Designing a minibinder for an insect glyoxylate reductase

The starting design was a 91-residue minibinder of helices and strands, with no reliably predicted position on its target, glyoxylate reductase/hydroxypyruvate reductase from Neoptera. All structures and binding outcomes here were computed, not measured in an assay.

Target sequence: MRCIIGNKVLYVAVLFCLSKIACAENMALKKVFIANPSVPRVAYNIFENFVEVITSSGYDRESIIKGLSGANVDALFWAGGVKLDKEILDTAGPQVKVVGTMSAGYNHIDTALLKAKGIVLGNTPRVLDDAVADVALLLAMSASRRYTEGRRHIEEGTWINFFNTQWMLGQDISGSTVGIVGLGNIGQAIAKRLKGFGVAKILYTGHREKPEGKELGAQFVNQDTLNRESDFIFLAAPLTNETNQMCNADFFSKMKKTGIIVNISRGQLIDQAALIKALKDGEIFAAGLDVMDPEPLNRDSELLKLSNVVLTPHIGSATNNTRNAMAELTAKNILRGLGGEEMFTPVKL

Starting binder sequence: MPKISEEMLEKFEKVVETFPEKSREKGRKFLEKLKNAEMRKIEFKGKEYSVLIAEDFFLIFDENGKPKWRGKKPGVEEALKAAKLLSEIME

Co-folded model of the target and the binder:
């Protein structure tokens, strides 16, 4: 005898499901497209029992479009720099309600289009602040101490075998004035670290003075003052119409000859031709760049020929723990969006 | 463990037969999967959720019977762990 005693909750729930079926509404598992084959396992583990996952076969736009064709997904898990634009959304189908990008910045996403279609967007702020700030310090120290040149001397056998007190001289960070362009989450993480390096003064620019600046002992100044007084300048502002190419020839002309510029935000903040000229002419001492324009950097770029530049290939967030945290947050944002809840870290559209 | 009674299933079968032709087979397949379904409860932050565990899916409901999520079933214990995780994410 199969005597199953249901309760009111079970009865109501089954009737709800049957009403959806009667209306030919979709009762299938929600689908998430992961636009990158290398997304950390933690994202797949979070999705495992809740959604059907379809993963791109490759990193490039062609692979993404191929994987999206006919898939009719409900959400996009975006990772990498391929533009999320009208063609992508049209290919993904009319059911997309949710986008999560595994990045803090989202200049590669057509946010006006998402807003127009009522699609919610989440990103991964804060979880990467420490990792990116660490790379900013790495670049600053490597540039100030001429790491690229020192490594080359070892590799090429040009390391002198006697003590020359004038060889390989760099700039001290201890006792220096440091300037931060943009005191958002990453800029604040940089300022916090700089206090531990014995800097004399921390300056910052931005749209307005921030309470966090006072807490960090940082002084709000205009851009000209920051350029003239700073020994190190850290670019931590987002890419906007206002910040696009802000570091041009005039910017460098107002820097100290001993000045060092560090960019961990977006390559387009810098007029790269003007930077190359400033470095060649000795108008500034050195640069440290995790980001460039374009990416990947052209193999014939003059940046690769300069001795006073340190380059890293956009690895600011590239640690095991940080990439896992970014993937975890992206997956959780997507599940919340699909569930009709506000994301943990929504982008205001 | 509470299960759907044969009497309740018969009532739902009659409801499914009133569906538009396109939906009847889908409705019958849904009810077939409920024959051995089990109901469990979980508690998260003072709120009670119900988990209906069927052959190849589970459903999570709030205390009023409102559906919160439909997932795929890996096993009874895994379904309960998944439901708890989802409740933590959705709070």
């Amino acid at each position: 005898m199969r005597c199953i005693i249901g309760n009111k909750v079970l009865y109501v729930a089954v009737l709800f499901c049957l009403s959806k079926i009667a209306c030919a509404e979709n009762m299938a598992l929600k689908k998430v497209f992961i636009a990158n084959p290398s997304v950390p396992r933690v994202a797949y583990n979070i999705f495992e029992n809740f959604v059907e996952v379809i993963t791109s076969s490759g990193y490039d736009r062609e692979s993404i479009i191929k994987g999206l064709s006919g898939a009719n997904v409900d959400a996009l898990f975006w990772a990498g720099g391929v533009k999320l634009d009208k063609e992508i959304l049209d290919t993904a189908g009319p059911q997309v309600k949710v986008v999560g990008t595994m990045s803090a910045g989202y200049n590669h996403i057509d946010t006006a289009l998402l807003k127009a279609k009522g699609i919610v967007l989440g990103n991964t702020p804060r979880v990467l602040d420490d990792a990116v700030a660490d790379v900013a310090l790495l670049l600053a120290m490597s540039a100030s101490r001429r790491y690229t040149e020192g490594r080359r001397h070892i590799e090429e056998g040009t390391w002198i075998n006697f003590f020359n007190t004038q060889w390989m001289l760099g700039q001290d960070i201890s006792g220096s004035t440091v300037g931060i362009v943009g005191l958002g989450n990453i800029g604040q993480a940089i300022a916090k670290r700089l206090k531990g390096f014995g800097v004399a003064k921390i300056l910052y620019t931005g749209h307005r003075e921030k309470p966090e600046g006072k807490e960090l002992g940082a002084q709000f100044v205009n851009q000209d003052t920051l350029n003239r007084e700073s020994d190190f300048i850290f670019l931590a502002a987002p890419l906007t119409n206002e910040t696009n190419q802000m570091c041009n020839a005039d910017f460098f002309s107002k820097m100290k000859k001993t000045g060092i510029i560090v960019n961990i935000s977006r390559g387009q903040l810098i007029d790269q031709a003007a930077l190359i000229k400033a470095l060649k002419d000795g108008e500034i001492f050195a640069a440290g760049l995790d980001v460039m324009d374009p990416e990947p950097l052209n193999r014939d770029s003059e940046l690769l020929k300069l001795s006073n530049v340190v380059l890293t290939p956009h690895i600011g967030s590239a640690t095991n723990n940080t990439r896992n945290a970014m993937a975890e947050l992206t997956a959780k944002n997507i599940l919340r969006g699909l569930g009709g809840e506000e994301m943990f870290t929504p982008v205001k559209l | 463990m509470p299960k759907i009674s044969e009497e309740m299933l018969e009532k739902f079968e009659k409801v499914v037969e009133t569906f538009p032709e396109k939906s009847r087979e889908k409705g019958r397949k849904f009810l077939e999967k409920l024959k051995n379904a089990e109901m469990r409860k979980i508690e998260f932050k003072g709120k009670e959720y119900s988990v209906l565990i069927a052959e190849d899916f589970f459903l999570i409901f709030d205390e009023n019977g409102k559906p919160k999520w439909r997932g795929k079933k890996p096993g009874v214990e895994e379904a309960l762990k998944a439901a708890k995780l989802l409740s933590e994410i959705m709070e």

Each design was made from the best one so far, called the parent sequence, and compared with it. Mutations always refer to the binder.

The first design, W69V/G71R, changed two residues of the fourth strand, neither with known contacts. Placed in the parent sequence, the pair shifted predicted binding unfavorably. It removed a large aromatic ring and added a charge, but the binder still had no settled position, so contacts could not explain the loss.

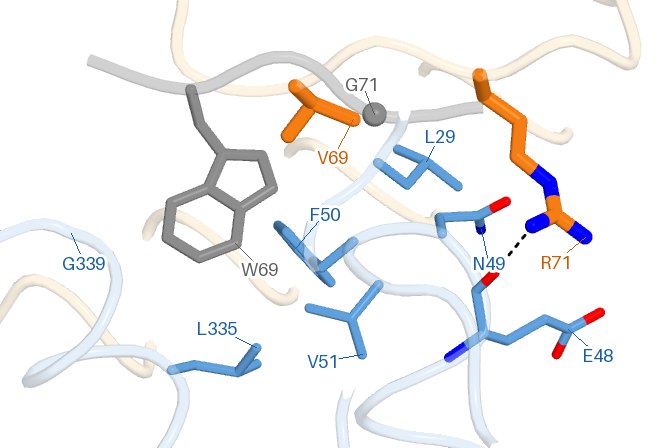
W69V/G71R is shown with old side chains in gray, new ones in orange, and target residues including F50 and L335 in blue. The close-ups each come from a single predicted structure, whose polar contacts are dashed; some don't hold up in repeat predictions, and the text doesn't count them.

F61W/I89T enlarged a ring on the third strand and put a small polar side chain in the third helix, again at sites with no established partners. Against the target, it made for a worse predicted binder. Its placement stayed uncertain, as did the cause.

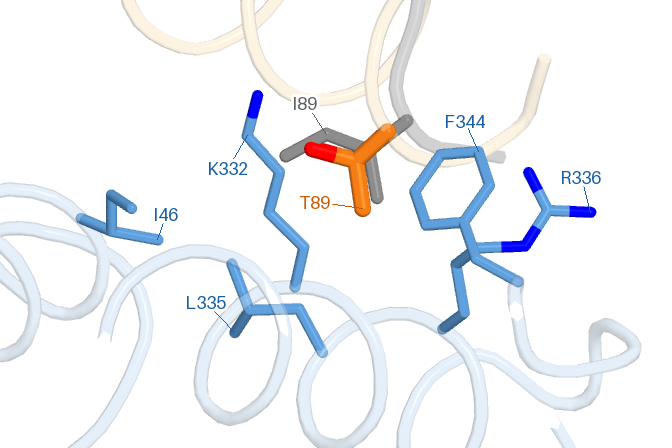
I89T is shown with target residues K332, L335 and R336.

K3M/F12Y removed a charge near the binder's N-terminus and added a hydroxyl in the first helix. For this variant, expected binding was about on par with the parent sequence's. No dependable contacts emerged, and the mutations were not kept.

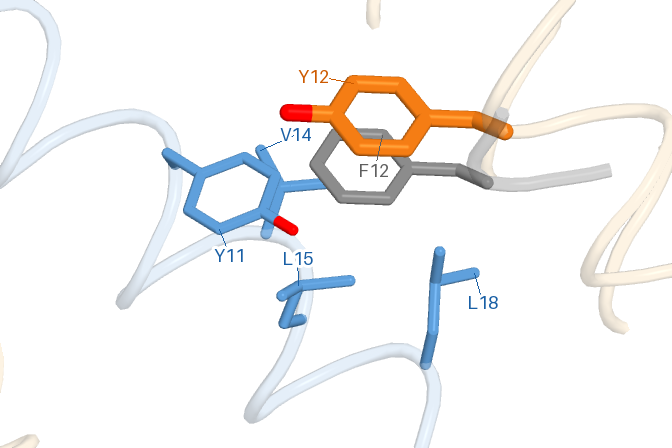
F12Y is shown with target residues Y11, V14, L15 and L18.

K3S/G27F/R70F/A82M removed two positive charges and spread hydrophobic side chains over two helices and a strand. In the parent sequence, these mutations moved computed binding in an unfavorable direction. There was no trustworthy interface to show why.

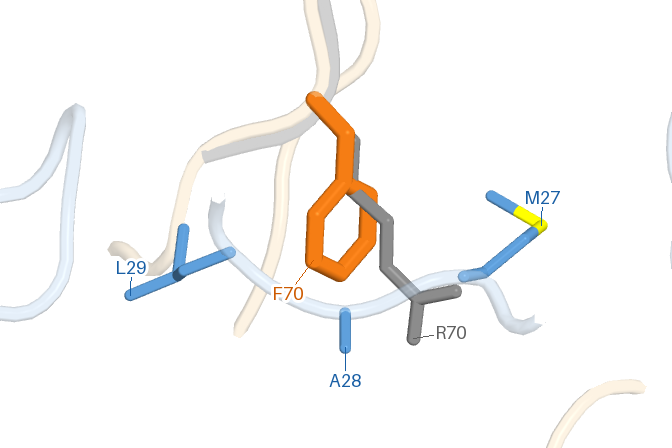
R70F is shown with target residues M27, A28 and L29.

S5V/P20L/G65Y/W69F altered three loop residues and shrank the tryptophan on the fourth strand. The combination made for a poorer binder in the prediction. It too lacked a clear placement that might explain the result, and the starting design remained the parent sequence.

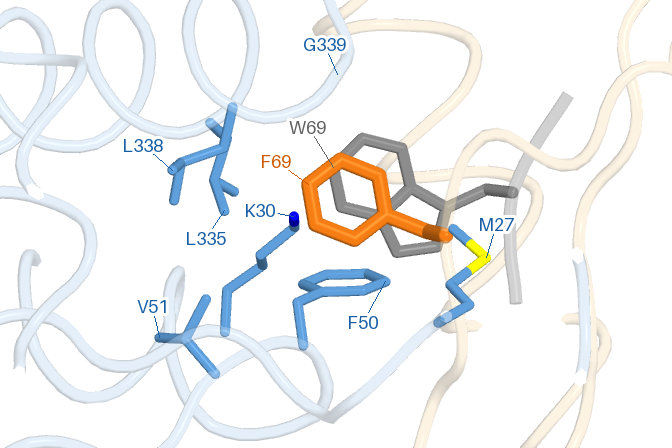
W69F is shown with target residues F50, L335, L338 and G339.

S23A/K41E/F61V/L85F changed two helix and two strand positions, none with assignable contacts. Binding was expected to be stronger than the parent sequence's, and all four mutations were carried forward. The binder now took up a defined position. Its A23 lay against target I21, and V61 against V9 and A13, all on the target's hydrophobic N-terminal helix. Binder F85 covered a second patch, target I46 and F50, while E41 only grazed target R2. Small side chains may have let the target helix settle in while the ring reached the second patch, though no mutation was tested alone.

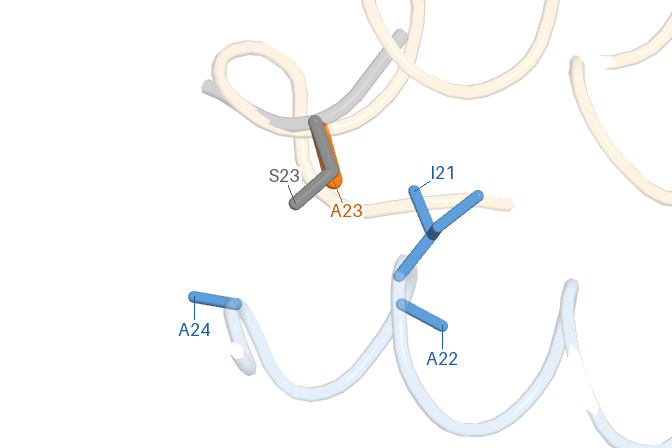
S23A is shown with target residues I21, A22 and A24.

Next came F12A/M90L. Binder F12 had rested on target Y11, V14, L15 and L18, and M90 on target L335, R336 and E341, with its backbone hydrogen-bonded to R336. Introduced into the parent sequence, the pair shifted predicted binding for the worse. The binder could no longer be placed reliably, plausibly because alanine could not span the helical turns that the ring had covered, although M90L might also have contributed.

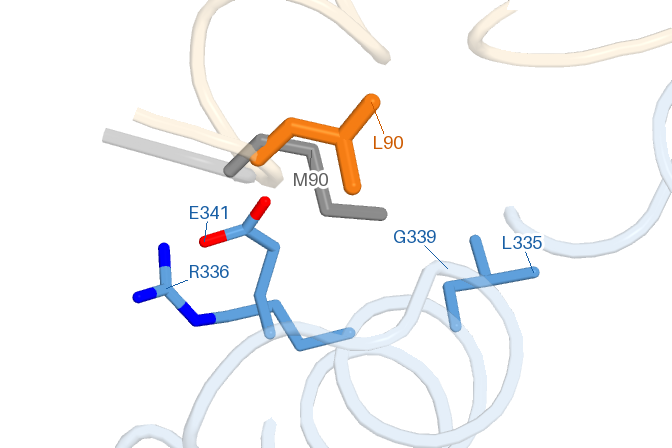
M90L is shown with target residues L335, R336, G339 and E341.

G27A/S87L replaced a glycine that brushed target L18 and I21 and a serine with no lasting target contact. This made for a better predicted binder, which became the parent sequence. A27 still only brushed the same pair, and L87 found no steady partner. Elsewhere, binder L59 gained target C17, while binder F19 and K66 lost I21 and F16, respectively. These contacts did not clearly explain the gain. Alanine and leucine favor helices more than glycine and serine do, so the binder's own fold may have been steadied.

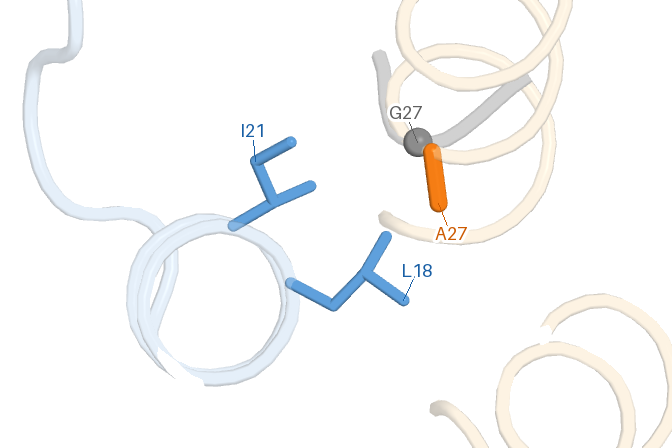
G27A is shown with target residues L18 and I21.

M39V/S50I/R70I/M90L changed three strands and the third helix. Binder M39 had contacted target G6 and L10, S50 had skimmed V9, and R70 had hydrogen-bonded to the backbone of M27. Binder M90 had lain against target R336, G339 and E341. Expected binding was stronger than the parent sequence's, and the set was kept. V39, I50 and I70 now packed against target L10, V9 and M27, respectively. L90 retained the packing and backbone hydrogen bond with target R336, and binder K68 gained a salt bridge to target E341. Matching nonpolar target residues with nonpolar side chains probably helped. The presence of M90L here also pointed toward F12A as the cause of the earlier loss.

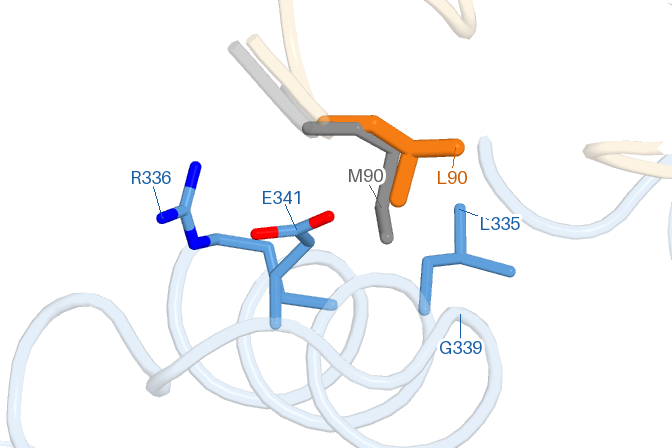
M90L is drawn beside target residues L335, R336, G339 and E341.

F30Y/F58G altered two binder rings: F30, which sat on target C17, L18 and I21, and F58, which sat on target F50. In the parent sequence, they shifted computed binding sharply for the worse, and the defined placement vanished. A hydroxyl is costly to bury without a partner, and glycine both removes packing and loosens a strand, so either mutation could have been responsible.

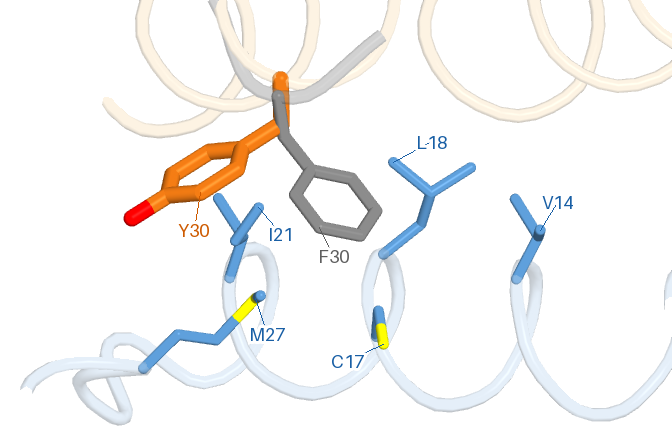
F30Y is shown with target residues C17, L18 and I21.

In A27V/I89P, the old alanine had lightly touched target L18 and I21. The isoleucine had nestled among target K332, L335, R336 and F344, with a backbone hydrogen bond to R336. The pair made for a far worse predicted binder, with no dependable position. Proline lacks the amide hydrogen that helices use and may have distorted the third helix, while valine may have crowded a site suited to smaller residues.

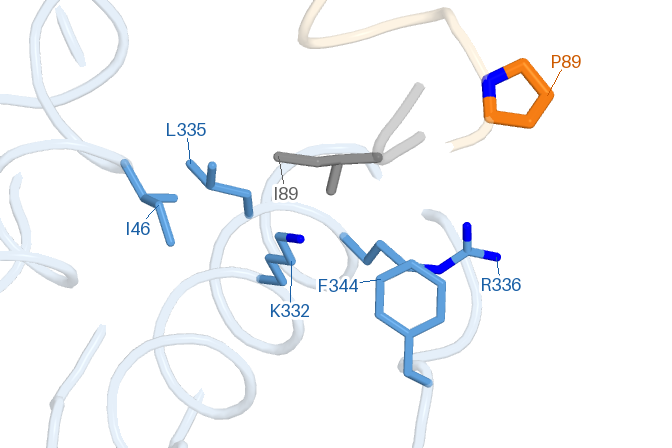
I89P is laid onto the parent's pose, with target residues K332, L335, R336 and F344.

P67Y/K73S changed two loop residues, a proline touching target F16 and C17 and a lysine with no consistent partner. This variant was expected to bind more strongly than the parent sequence, and replaced it. Y67 leaned on target F16, and S73 just reached N49. Target N49 also gained a hydrogen bond from the backbone of binder K72 and packing from A82, while binder A23 lost target I21. The benefit may have come from pairing aromatic rings, from a loop settling beside N49, or both.

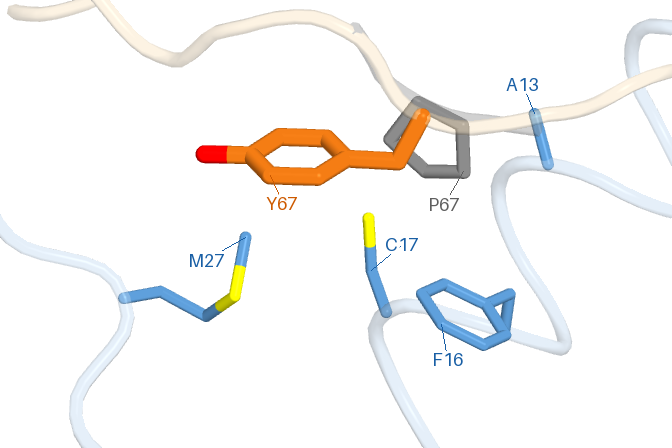
P67Y is shown with target residues A13, F16, C17 and M27.

F12I/F30L/F85H/E91R replaced three phenylalanines and a terminal glutamate that grazed target R336. Binder F12 had covered target Y11, V14, L15 and L18; F30 had covered C17, L18 and I21; and F85 had covered I46 and F50. Placed in the parent sequence, the set caused a large drop in predicted binding. I12 lost target L18, L30 traded C17 for M27, H85 lost I46, and R91 remained marginal. Binder I4, F19 and A23 gained contacts, but V16 and L34 lost packing on the target helix, and K72 its hydrogen bond to N49. Smaller or more polar side chains probably filled these hydrophobic sites less well.

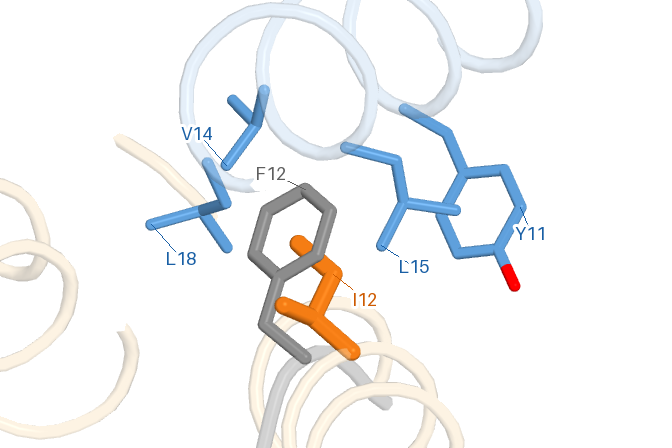
F12I is shown with target residues Y11, V14, L15 and L18.

Y67R/F85W exchanged the tyrosine lying on target F16 and the phenylalanine bridging target I46 and F50. It made for a worse modelled binder. R67 left F16 for a salt bridge with target E341, and W85 held only I46. Binder I4, F30 and F57 picked up contacts, while K11, V15 and F30 lost target Y11, L15 and L18, respectively. The new charge pair apparently did not repay the disturbed packing.

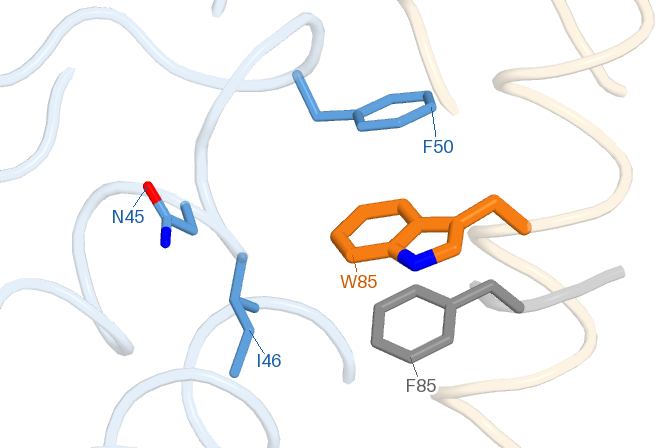
F85W is shown with target residues N45, I46 and F50.

The best design overall was the one that added P67Y/K73S to S23A/K41E/F61V/L85F, G27A/S87L and M39V/S50I/R70I/M90L. It was predicted to bind far better than the start, with a confidently modelled interface.

Final binder sequence: MPKISEEMLEKFEKVVETFPEKAREKARKFLEKLKNAEVREIEFKGKEYIVLIAEDFFLIVDENGKYKWIGKSPGVEEALKAAKFLLEILE

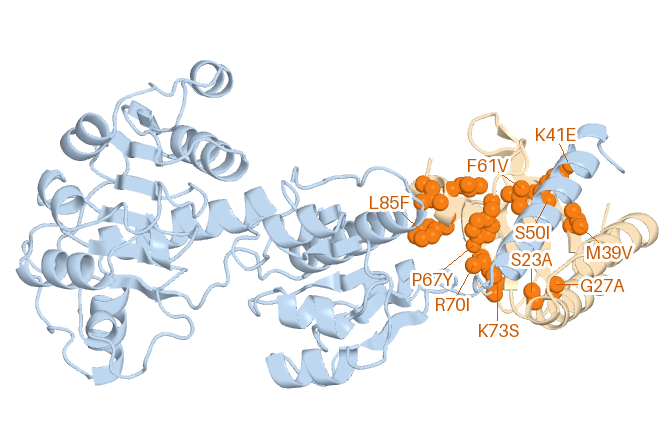
The final complex is shown with the target in pale blue, the binder in pale orange, and side chains that differ from the start as orange spheres.

The predictions favored a hydrophobic cradle for the target's N-terminal helix. Binder F12 and F30 supplied broad rings around target L18, and Y67 met target F16. Aliphatic side chains at binder positions 39, 50 and 61 fitted around target V9, L10 and A13, and another at 70 met M27 beyond the helix. Alanine suited binder positions 23 and 27.

They also favored covering target F50 and the nearby C-terminal helix. Binder F58, W69, F85 and L86 surrounded F50, while I89 and L90 lay against target R336. Polar links supplemented this packing: binder K68 to target E341, W69 to the backbone of F50, and the binder's backbone to N49 and R336.

Because mutations came in groups, preferences at single positions remained inferences. Within that limit, the predictions favored keeping phenylalanine at binder positions 12, 30, 58 and 85, an aromatic ring at 67, tryptophan at 69 and isoleucine at 89. They argued against shrinking those rings or making them more polar, enlarging the one at 85, trading aromatic packing for a charge, and putting proline in the third helix.